# Sequence variants of a nanobody directed at a harmonin-like protein from Schistocerca

## Starting design

The target is a harmonin-like protein from the locust genus Schistocerca; the sequence shown may be only one of its domains. The binder is a nanobody, a single antibody domain that usually recognizes its target through three variable loops, CDR1, CDR2 and CDR3. Residues are numbered sequentially along each chain as shown.

Target sequence: MRCVVQVDVVLLMDAADRRFGFSVAGGQDDGASARVDHVQPGSPADKADLEVGDEILEVNGRSLEDASHTEVISHIHQCIRSRTICLRVKRRSGNRLGE

Starting binder sequence: QVQLVESGGGLVQAGGSLRLSCAVSGRTENILMAGWFRQAPGKEREFVATILWSSGKTLYADSVKGRFTISRDTAKNMVFLQMNSLKIEDTALYYCAVNLRVKGASPPPGDDNFYWGQGTQVTVSS

Modelled complex:
């Protein structure tokens, strides 16, 4: 059985680390959708239940449909100033927890 | 454009309460989320609370959890922050902010896609 959901995930940046605690692979120029590649245990991303394999559809309301990998990273880095990022993700049922 | 007007700040004794309001006008049909941020003199602006506009889901900084409550009224385009059990360290200029949903993959340079009010001062005395 396959279940696909869209979820808004809001992360608060760690004050000491100035990071959200996830990494992204992919983008239009890589021939693949932008996806969560790694979630650091104990990080804001982990606490917000972001999962490896989540397809990232939007960053703070901006669509990533046509974004290169560099543009995806740029969107995420711009969220450092607000210390908050809202991700809209597409998740399949049965995604592994953690790594 | 988008305009945000904060109100409700003031001087209050430690342990007291205040309620901040933020009126949002302009491109309000595109609001993705709203939030409150604060900045004390000599410090970086810090996150306080956010609320997703459609679902009402909230997120709080650890320093205010259990004491502050963010809410919104989508019919009136209002954002509120109820602040209880105020501490001296809550003294700051409080900003309302909204994030708008937009089309396109390329952000304007230096734009984190937030629109900010002018701020309302909260001063907590002993």
């Amino acid at each position: 059985m396959r279940c696909v959901v869209q979820v808004d995930v809001v992360l608060l940046m760690d004050a000491a680390d100035r990071r959200f605690g996830f990494s992204v692979a992919g983008g239009q120029d890589d021939g693949a959708s932008a996806r969560v590649d790694h979630v650091q245990p104990g990080s804001p991303a982990d606490k917000a239940d972001l999962e490896v394999g989540d397809e990232i559809l939007e960053v703070n309301g901006r669509s990533l449909e046509d974004a290169s990998h560099t543009e995806v990273i740029s969107h995420i880095h711009q969220c450092i100033r607000s210390r908050t990022i809202c991700l809209r993700v597409k998740r399949r049922s049965g995604n592994r927890l953690g790594e | 454009q988008v305009q945000l007007v904060e109100s409700g700040g003031g001087l209050v004794q430690a342990g007291g309460s205040l309620r901040l309001s933020c009126a949002v006008s302009g491109r309000t049909e595109n609001i993705l989320m709203a939030g409150w941020f604060r900045q004390a003199p000599g410090k970086e602006r810090e996150f306080v609370a956010t609320i997703l506009w459609s679902s009402g889901k909230t997120l709080y900084a650890d320093s205010v959890k259990g004491r502050f409550t963010i809410s919104r009224d989508t019919a009136k385009n209002m954002v509120f922050l109820q602040m209880n059990s105020l501490k001296i360290e809550d003294t700051a200029l409080y900003y309302c902010a909204v994030n708008l949903r937009v089309k396109g993959a390329s952000p304007p340079p230096g734009d984190d896609n937030f629109y900010w009010g002018q701020g309302t001062q909260v001063t907590v005395s002993s």

Every structure and every ranking described here is computed; no binding has been measured. The starting design has no dependable placement on the target, so its side chains cannot be assigned trustworthy contacts. Each variant below carries one mutation and is compared with the working design, meaning the best-ranked sequence at that point. Explanations are inferences, not findings.

## 1. Pro108→Tyr

This mutation, in CDR3 of the binder, replaces a compact, nonpolar residue with a large aromatic one bearing a hydroxyl. It is predicted to be harmful, so the starting sequence remains the working design. Neither version is placed reliably, and no contact accounts for the result. The added bulk and polar group may simply suit this part of the loop poorly.

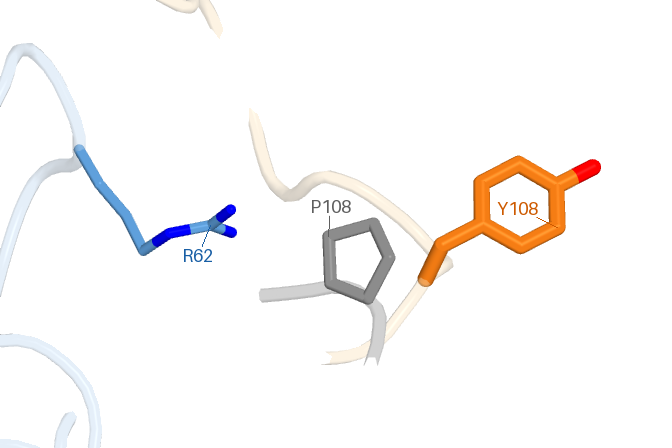
Close-up of Pro108→Tyr, with the old side chain in gray, the new one in orange and target residue Arg62 in blue. In every panel, a dashed line is a polar contact in that particular model; some don't hold up in repeat predictions, and the text doesn't count them.

## 2. Leu52→Gly

Position 52 lies in CDR2 of the binder, where this mutation removes the whole leucine side chain. Predicted binding is reduced, and the working design keeps Leu52. With no trustworthy placement before or after, the lost contacts cannot be named. A plausible reason is that glycine offers no greasy surface to bury against a target.

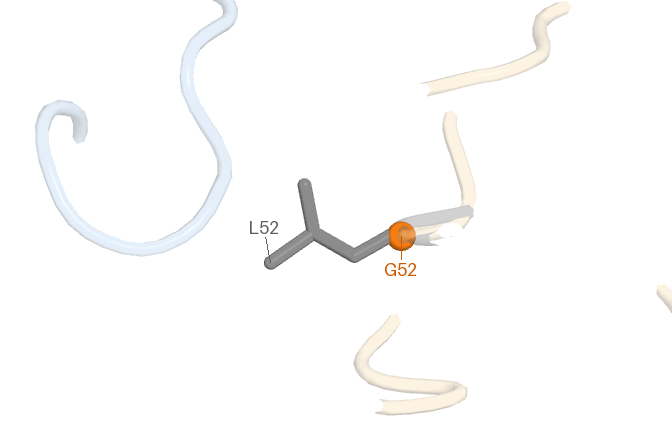
Close-up of Leu52→Gly, with the old binder laid onto the new pose; no target residue is close enough to be drawn.

## 3. Asn99→Asp

In CDR3, this mutation exchanges a neutral amide for a negatively charged carboxylate of nearly the same size. The variant is predicted to bind more weakly and is not carried forward. Its position on the target is as uncertain as that of the working design, so the contacts offer no explanation. Because size hardly changes, the new charge is the likeliest cause.

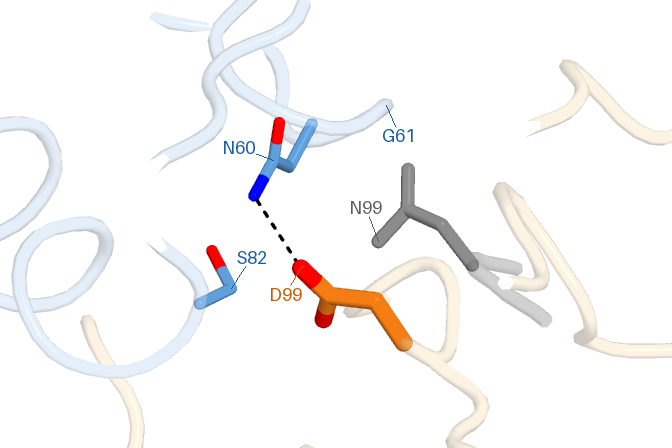
Close-up of Asn99→Asp, with target residues Asn60, Gly61 and Ser82 drawn.

## 4. Asp112→Ser

Here a charged CDR3 residue gives way to a smaller, neutral one that can still form hydrogen bonds. The mutation is predicted to destabilize the complex, and Asp112 stays in the working design. No reliable contact is available for either side chain. The loss of negative charge may matter, although the shorter reach of serine could contribute as well.

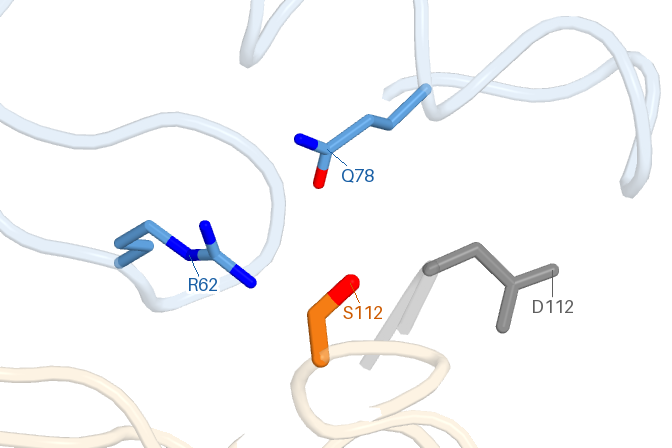
Close-up of Asp112→Ser, with the old binder laid onto the new pose and target residues Arg62 and Gln78 drawn.

## 5. Arg101→Gly

This CDR3 mutation strips away a long, positively charged side chain and leaves only backbone. It is expected to reduce affinity, so the working design is unchanged. The models do not fix the binder well enough to show which partner arginine might lose. Still, the target has acidic residues that a positive charge could pair with, and glycine cannot do so.

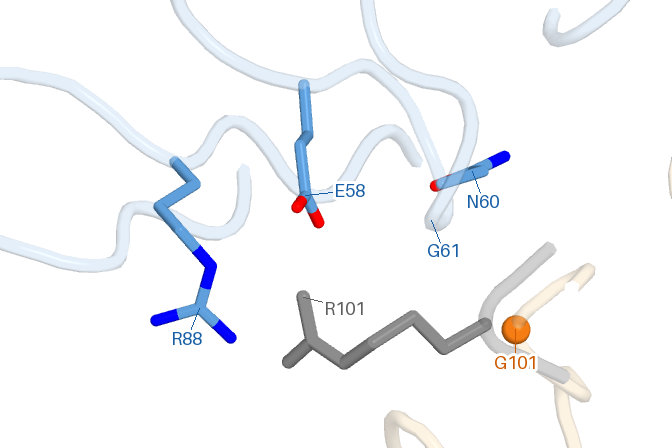
Close-up of Arg101→Gly, with target residues Glu58, Asn60, Gly61 and Arg88 drawn.

## 6. Gly110→Ile

At position 110, also in CDR3, the smallest residue is replaced by a bulky, branched, nonpolar one. The variant is predicted to bind more weakly, and Gly110 is retained. Neither model gives a dependable interface, so the cause is not visible in the contacts. Isoleucine may need more room than the loop has at this point.

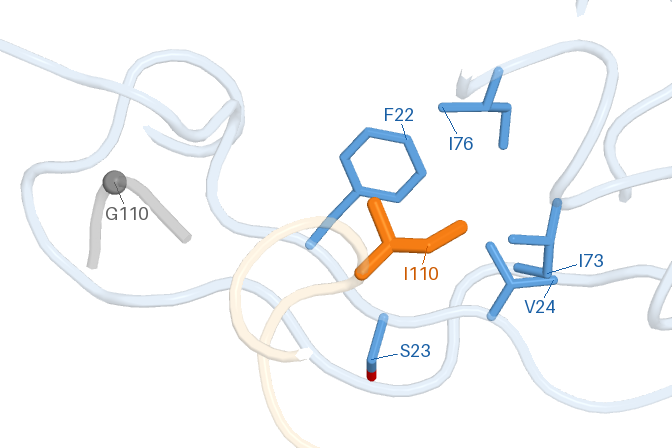
Close-up of Gly110→Ile, with the old binder laid onto the new pose and target residues Phe22, Ser23, Val24, Ile73 and Ile76 drawn.

## 7. Leu100→Arg

This mutation swaps a nonpolar CDR3 side chain for a longer, positively charged one. Predicted binding is unchanged, and the working design keeps its leucine. No secure contact is seen for either residue. That such different side chains rank alike suggests that position 100 is not demanding, at least in this background.

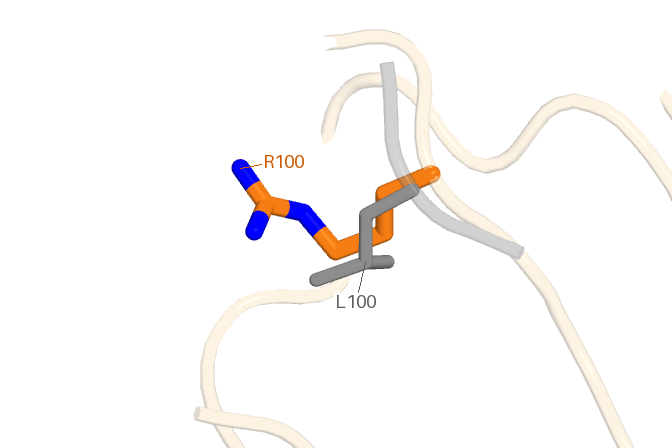
Close-up of Leu100→Arg; no target residue is close enough to be drawn.

## 8. Pro108→Asn

Position 108 is revisited, this time with a modest-sized polar side chain instead of an aromatic one. The mutation is predicted to be harmful, and Pro108 stays. Again the placement is too uncertain for contacts to explain the ranking. Asparagine is much smaller than the tyrosine tried earlier, so bulk alone is an unlikely explanation; both replacements bring a polar group to a nonpolar position.

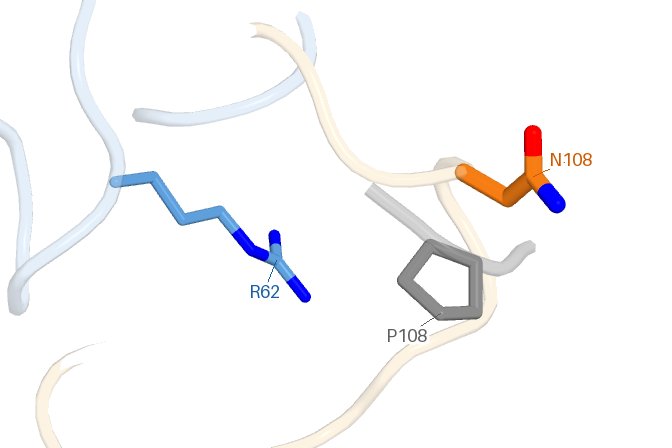
Close-up of Pro108→Asn, with target residue Arg62 drawn.

## 9. Phe114→Lys

Near the end of CDR3, this mutation replaces an aromatic ring with a flexible, positively charged chain. It is predicted to stabilize the complex, and Lys114 enters the working design. Phe114 had no dependable contact; Lys114 makes a light one with target Ser82. A charged chain may suit that polar neighbor better than an aromatic ring, but one slight contact hardly accounts for the gain.

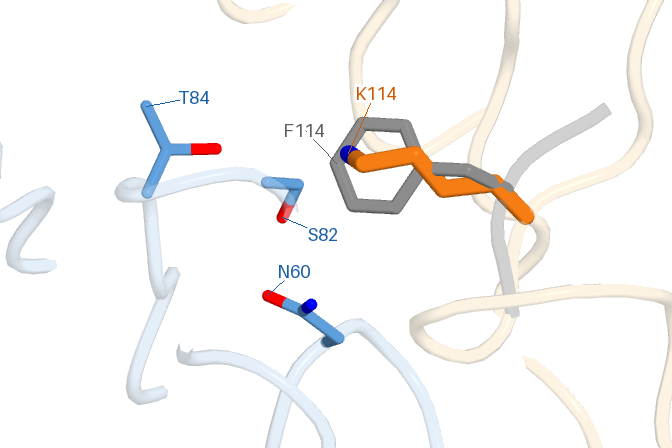
Close-up of Phe114→Lys, with target residues Asn60, Ser82 and Thr84 drawn.

## 10. Asn113→Ser

This CDR3 mutation shortens a polar side chain while keeping its ability to hydrogen bond. It is predicted to be harmless but brings no gain, so the working design retains Asn113. Both residues make only slight contact with target Asn60 and Arg62. Their shared polarity and unchanged neighbors are consistent with the flat result.

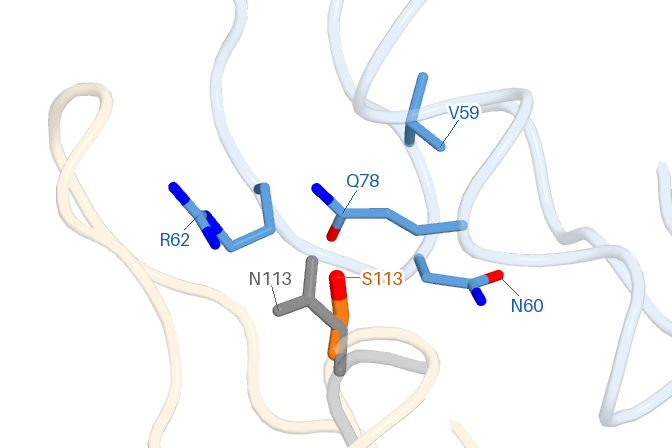
Close-up of Asn113→Ser, with target residues Val59, Asn60, Arg62 and Gln78 drawn.

## 11. Asp112→Glu

Unlike the serine tried at this CDR3 position, glutamate preserves the negative charge and lengthens the side chain. Predicted binding is unchanged, and Asp112 remains. Asp112 lies against target Cys79 and Ser82 and hydrogen bonds to Ser82, whereas Glu112 only grazes Arg62. Binder Pro107, meanwhile, gains contact with Arg62. The retained charge and this new contact may offset what is lost.

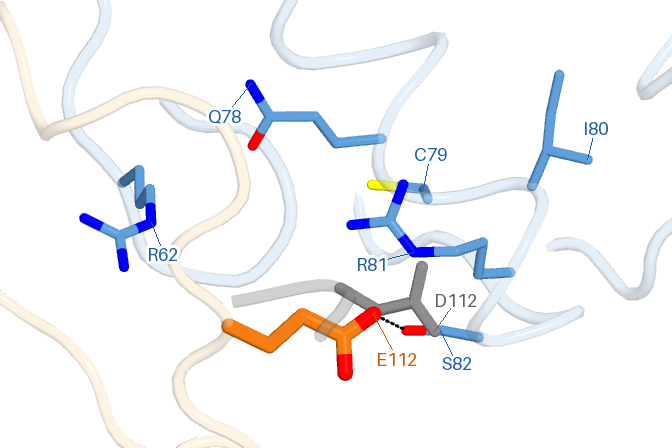
Close-up of Asp112→Glu, with target residues Arg62, Gln78, Cys79, Ile80, Arg81 and Ser82 drawn.

## 12. Thr58→Ala

In CDR2, this mutation removes a hydroxyl and leaves a small, nonpolar side chain. The variant is predicted to bind much more tightly and becomes the working design, now carrying Ala58 with Lys114. Neither Thr58 nor Ala58 keeps a lasting contact with the target, so any benefit must be indirect. Elsewhere, Thr50 now meets target Thr84, Asp112 meets Gln78, and Leu52 trades Val10 for Asp8. These shifts accompany the large improvement without showing its cause.

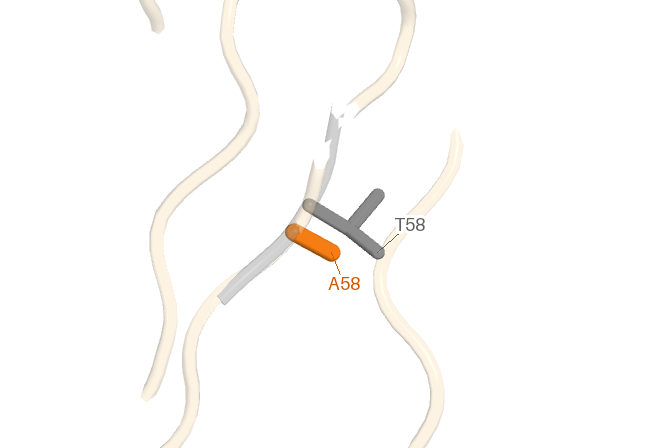
Close-up of Thr58→Ala; no target residue is close enough to be drawn.

## 13. Pro108→Tyr

The first mutation is tested again, now in a background with Ala58 and Lys114. It is predicted to destabilize the complex, and the working design keeps Pro108. Both proline and tyrosine lie against target Arg62, so the direct contact is not what separates them. The variant does lose the contact between Asp112 and Gln78. Tyrosine's greater size may disturb the neighboring loop, though the models do not prove this.

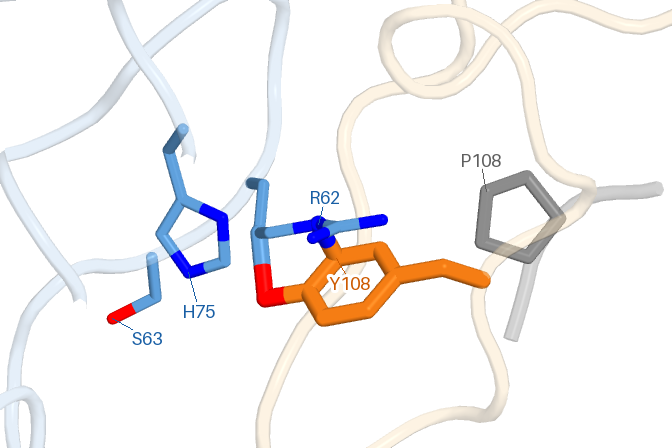
Close-up of Pro108→Tyr in the later background, with target residues Arg62, Ser63 and His75 drawn.

## 14. Leu32→Val

This mutation trims a nonpolar CDR1 side chain slightly while keeping its greasy character. It is expected to enhance affinity, and Val32 joins Ala58 and Lys114 in the working design. Leu32 touches target Asn60 and Cys86; Val32 keeps only Cys86. Leu52 gains contact with Val10, and Ser54 gains a hydrogen bond to Asp8, while Arg101 gives up its salt bridge with Asp8. The smaller side chain may allow a better overall fit, with the gains outweighing the losses.

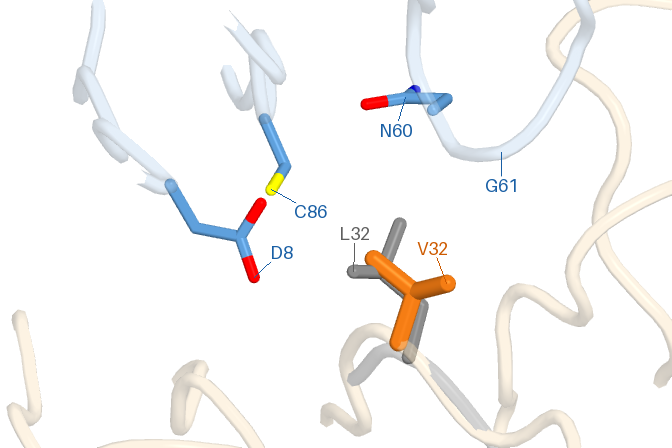
Close-up of Leu32→Val, with target residues Asp8, Asn60, Gly61 and Cys86 drawn.

## 15. Leu52→Arg

CDR2 position 52 now receives a long, positively charged side chain in place of leucine. The mutation is predicted to be severely harmful, and Leu52 is kept. Leucine rests against target Asp8, Val10 and Cys86; with arginine, the binder no longer has a dependable placement. Asp8 might be expected to attract a positive charge, but the largely nonpolar surroundings of Val10 and Cys86 probably suit leucine better.

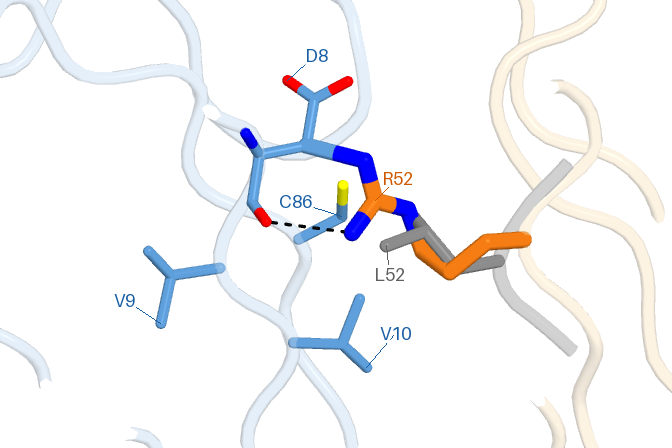
Close-up of Leu52→Arg, with target residues Asp8, Val9, Val10 and Cys86 drawn.

## 16. Met33→Arg

This CDR1 mutation also introduces a positive charge, replacing a flexible, nonpolar side chain. Predicted binding is greatly reduced, so the working design is not altered. Met33 sits against target Thr84 and Cys86. Arg33 touches both as well as Ile85, and hydrogen bonds to Asn60 and Thr84. Yet Val32 loses Cys86, Thr50 loses Thr84, and Asn99 loses its hydrogen bond to the Asn60 backbone. The larger, charged side chain probably displaces its neighbors, at a cost its own new bonds do not repay.

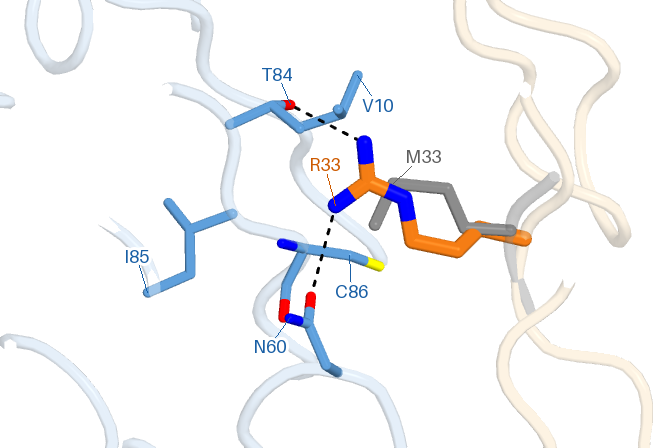
Close-up of Met33→Arg, with target residues Val10, Asn60, Thr84, Ile85 and Cys86 drawn.

## Final design

The best-ranked design combines Leu32→Val, Thr58→Ala and Phe114→Lys. It is predicted to bind far more tightly than the starting sequence, and its modelled interface is well defined.

Final binder sequence: QVQLVESGGGLVQAGGSLRLSCAVSGRTENIVMAGWFRQAPGKEREFVATILWSSGKALYADSVKGRFTISRDTAKNMVFLQMNSLKIEDTALYYCAVNLRVKGASPPPGDDNKYWGQGTQVTVSS

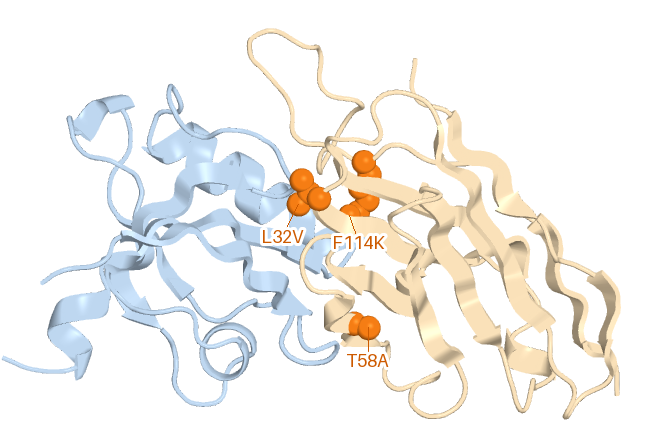
The whole final complex, with the target in pale blue, the binder in pale orange and the side chains that differ from the start shown as orange spheres.

## What this target wants from a binder

The predictions favor a nonpolar center bordered by specific polar contacts. In the final model, binder Val32, Met33 and Leu52 cover target Cys86, with Met33 also reaching Thr84 and Leu52 reaching Val10 and Asp8. Leu59 extends this surface over Val10, Leu11 and Leu12, and framework Phe47 lies against Leu12, Arg83 and Thr84. Medium-sized, uncharged side chains look best at 33 and 52: arginine is strongly disfavored at both, and glycine at 52 also ranks worse. At 32, valine is preferred to leucine.

The polar border is more exacting. Arg101 forms a salt bridge with Glu58 despite lying near the like-charged Arg88, and its replacement by glycine is unfavorable. Ser54 hydrogen bonds to Asp8. The side chains of Asn99 and Asn113 hydrogen bond to the backbone of Asn60, and Val102 pairs with Gly61 backbone to backbone. An acidic residue seems preferable at 112, where aspartate hydrogen bonds to Ser82: glutamate ranks about equally, serine worse. Asparagine is favored over aspartate at 99, while 113 accepted serine in an earlier background. Lysine at 114, beside Ser82, is favored over phenylalanine.

Some preferences have no clear contact behind them. Alanine at 58 brings a large predicted gain without touching the target steadily. Proline at 108 outranks both tyrosine and asparagine, and glycine at 110 outranks isoleucine, so these loop positions are best left alone. Position 100 appears tolerant. Several of these comparisons come from models without a reliable placement, so they deserve less confidence than those made on a defined interface.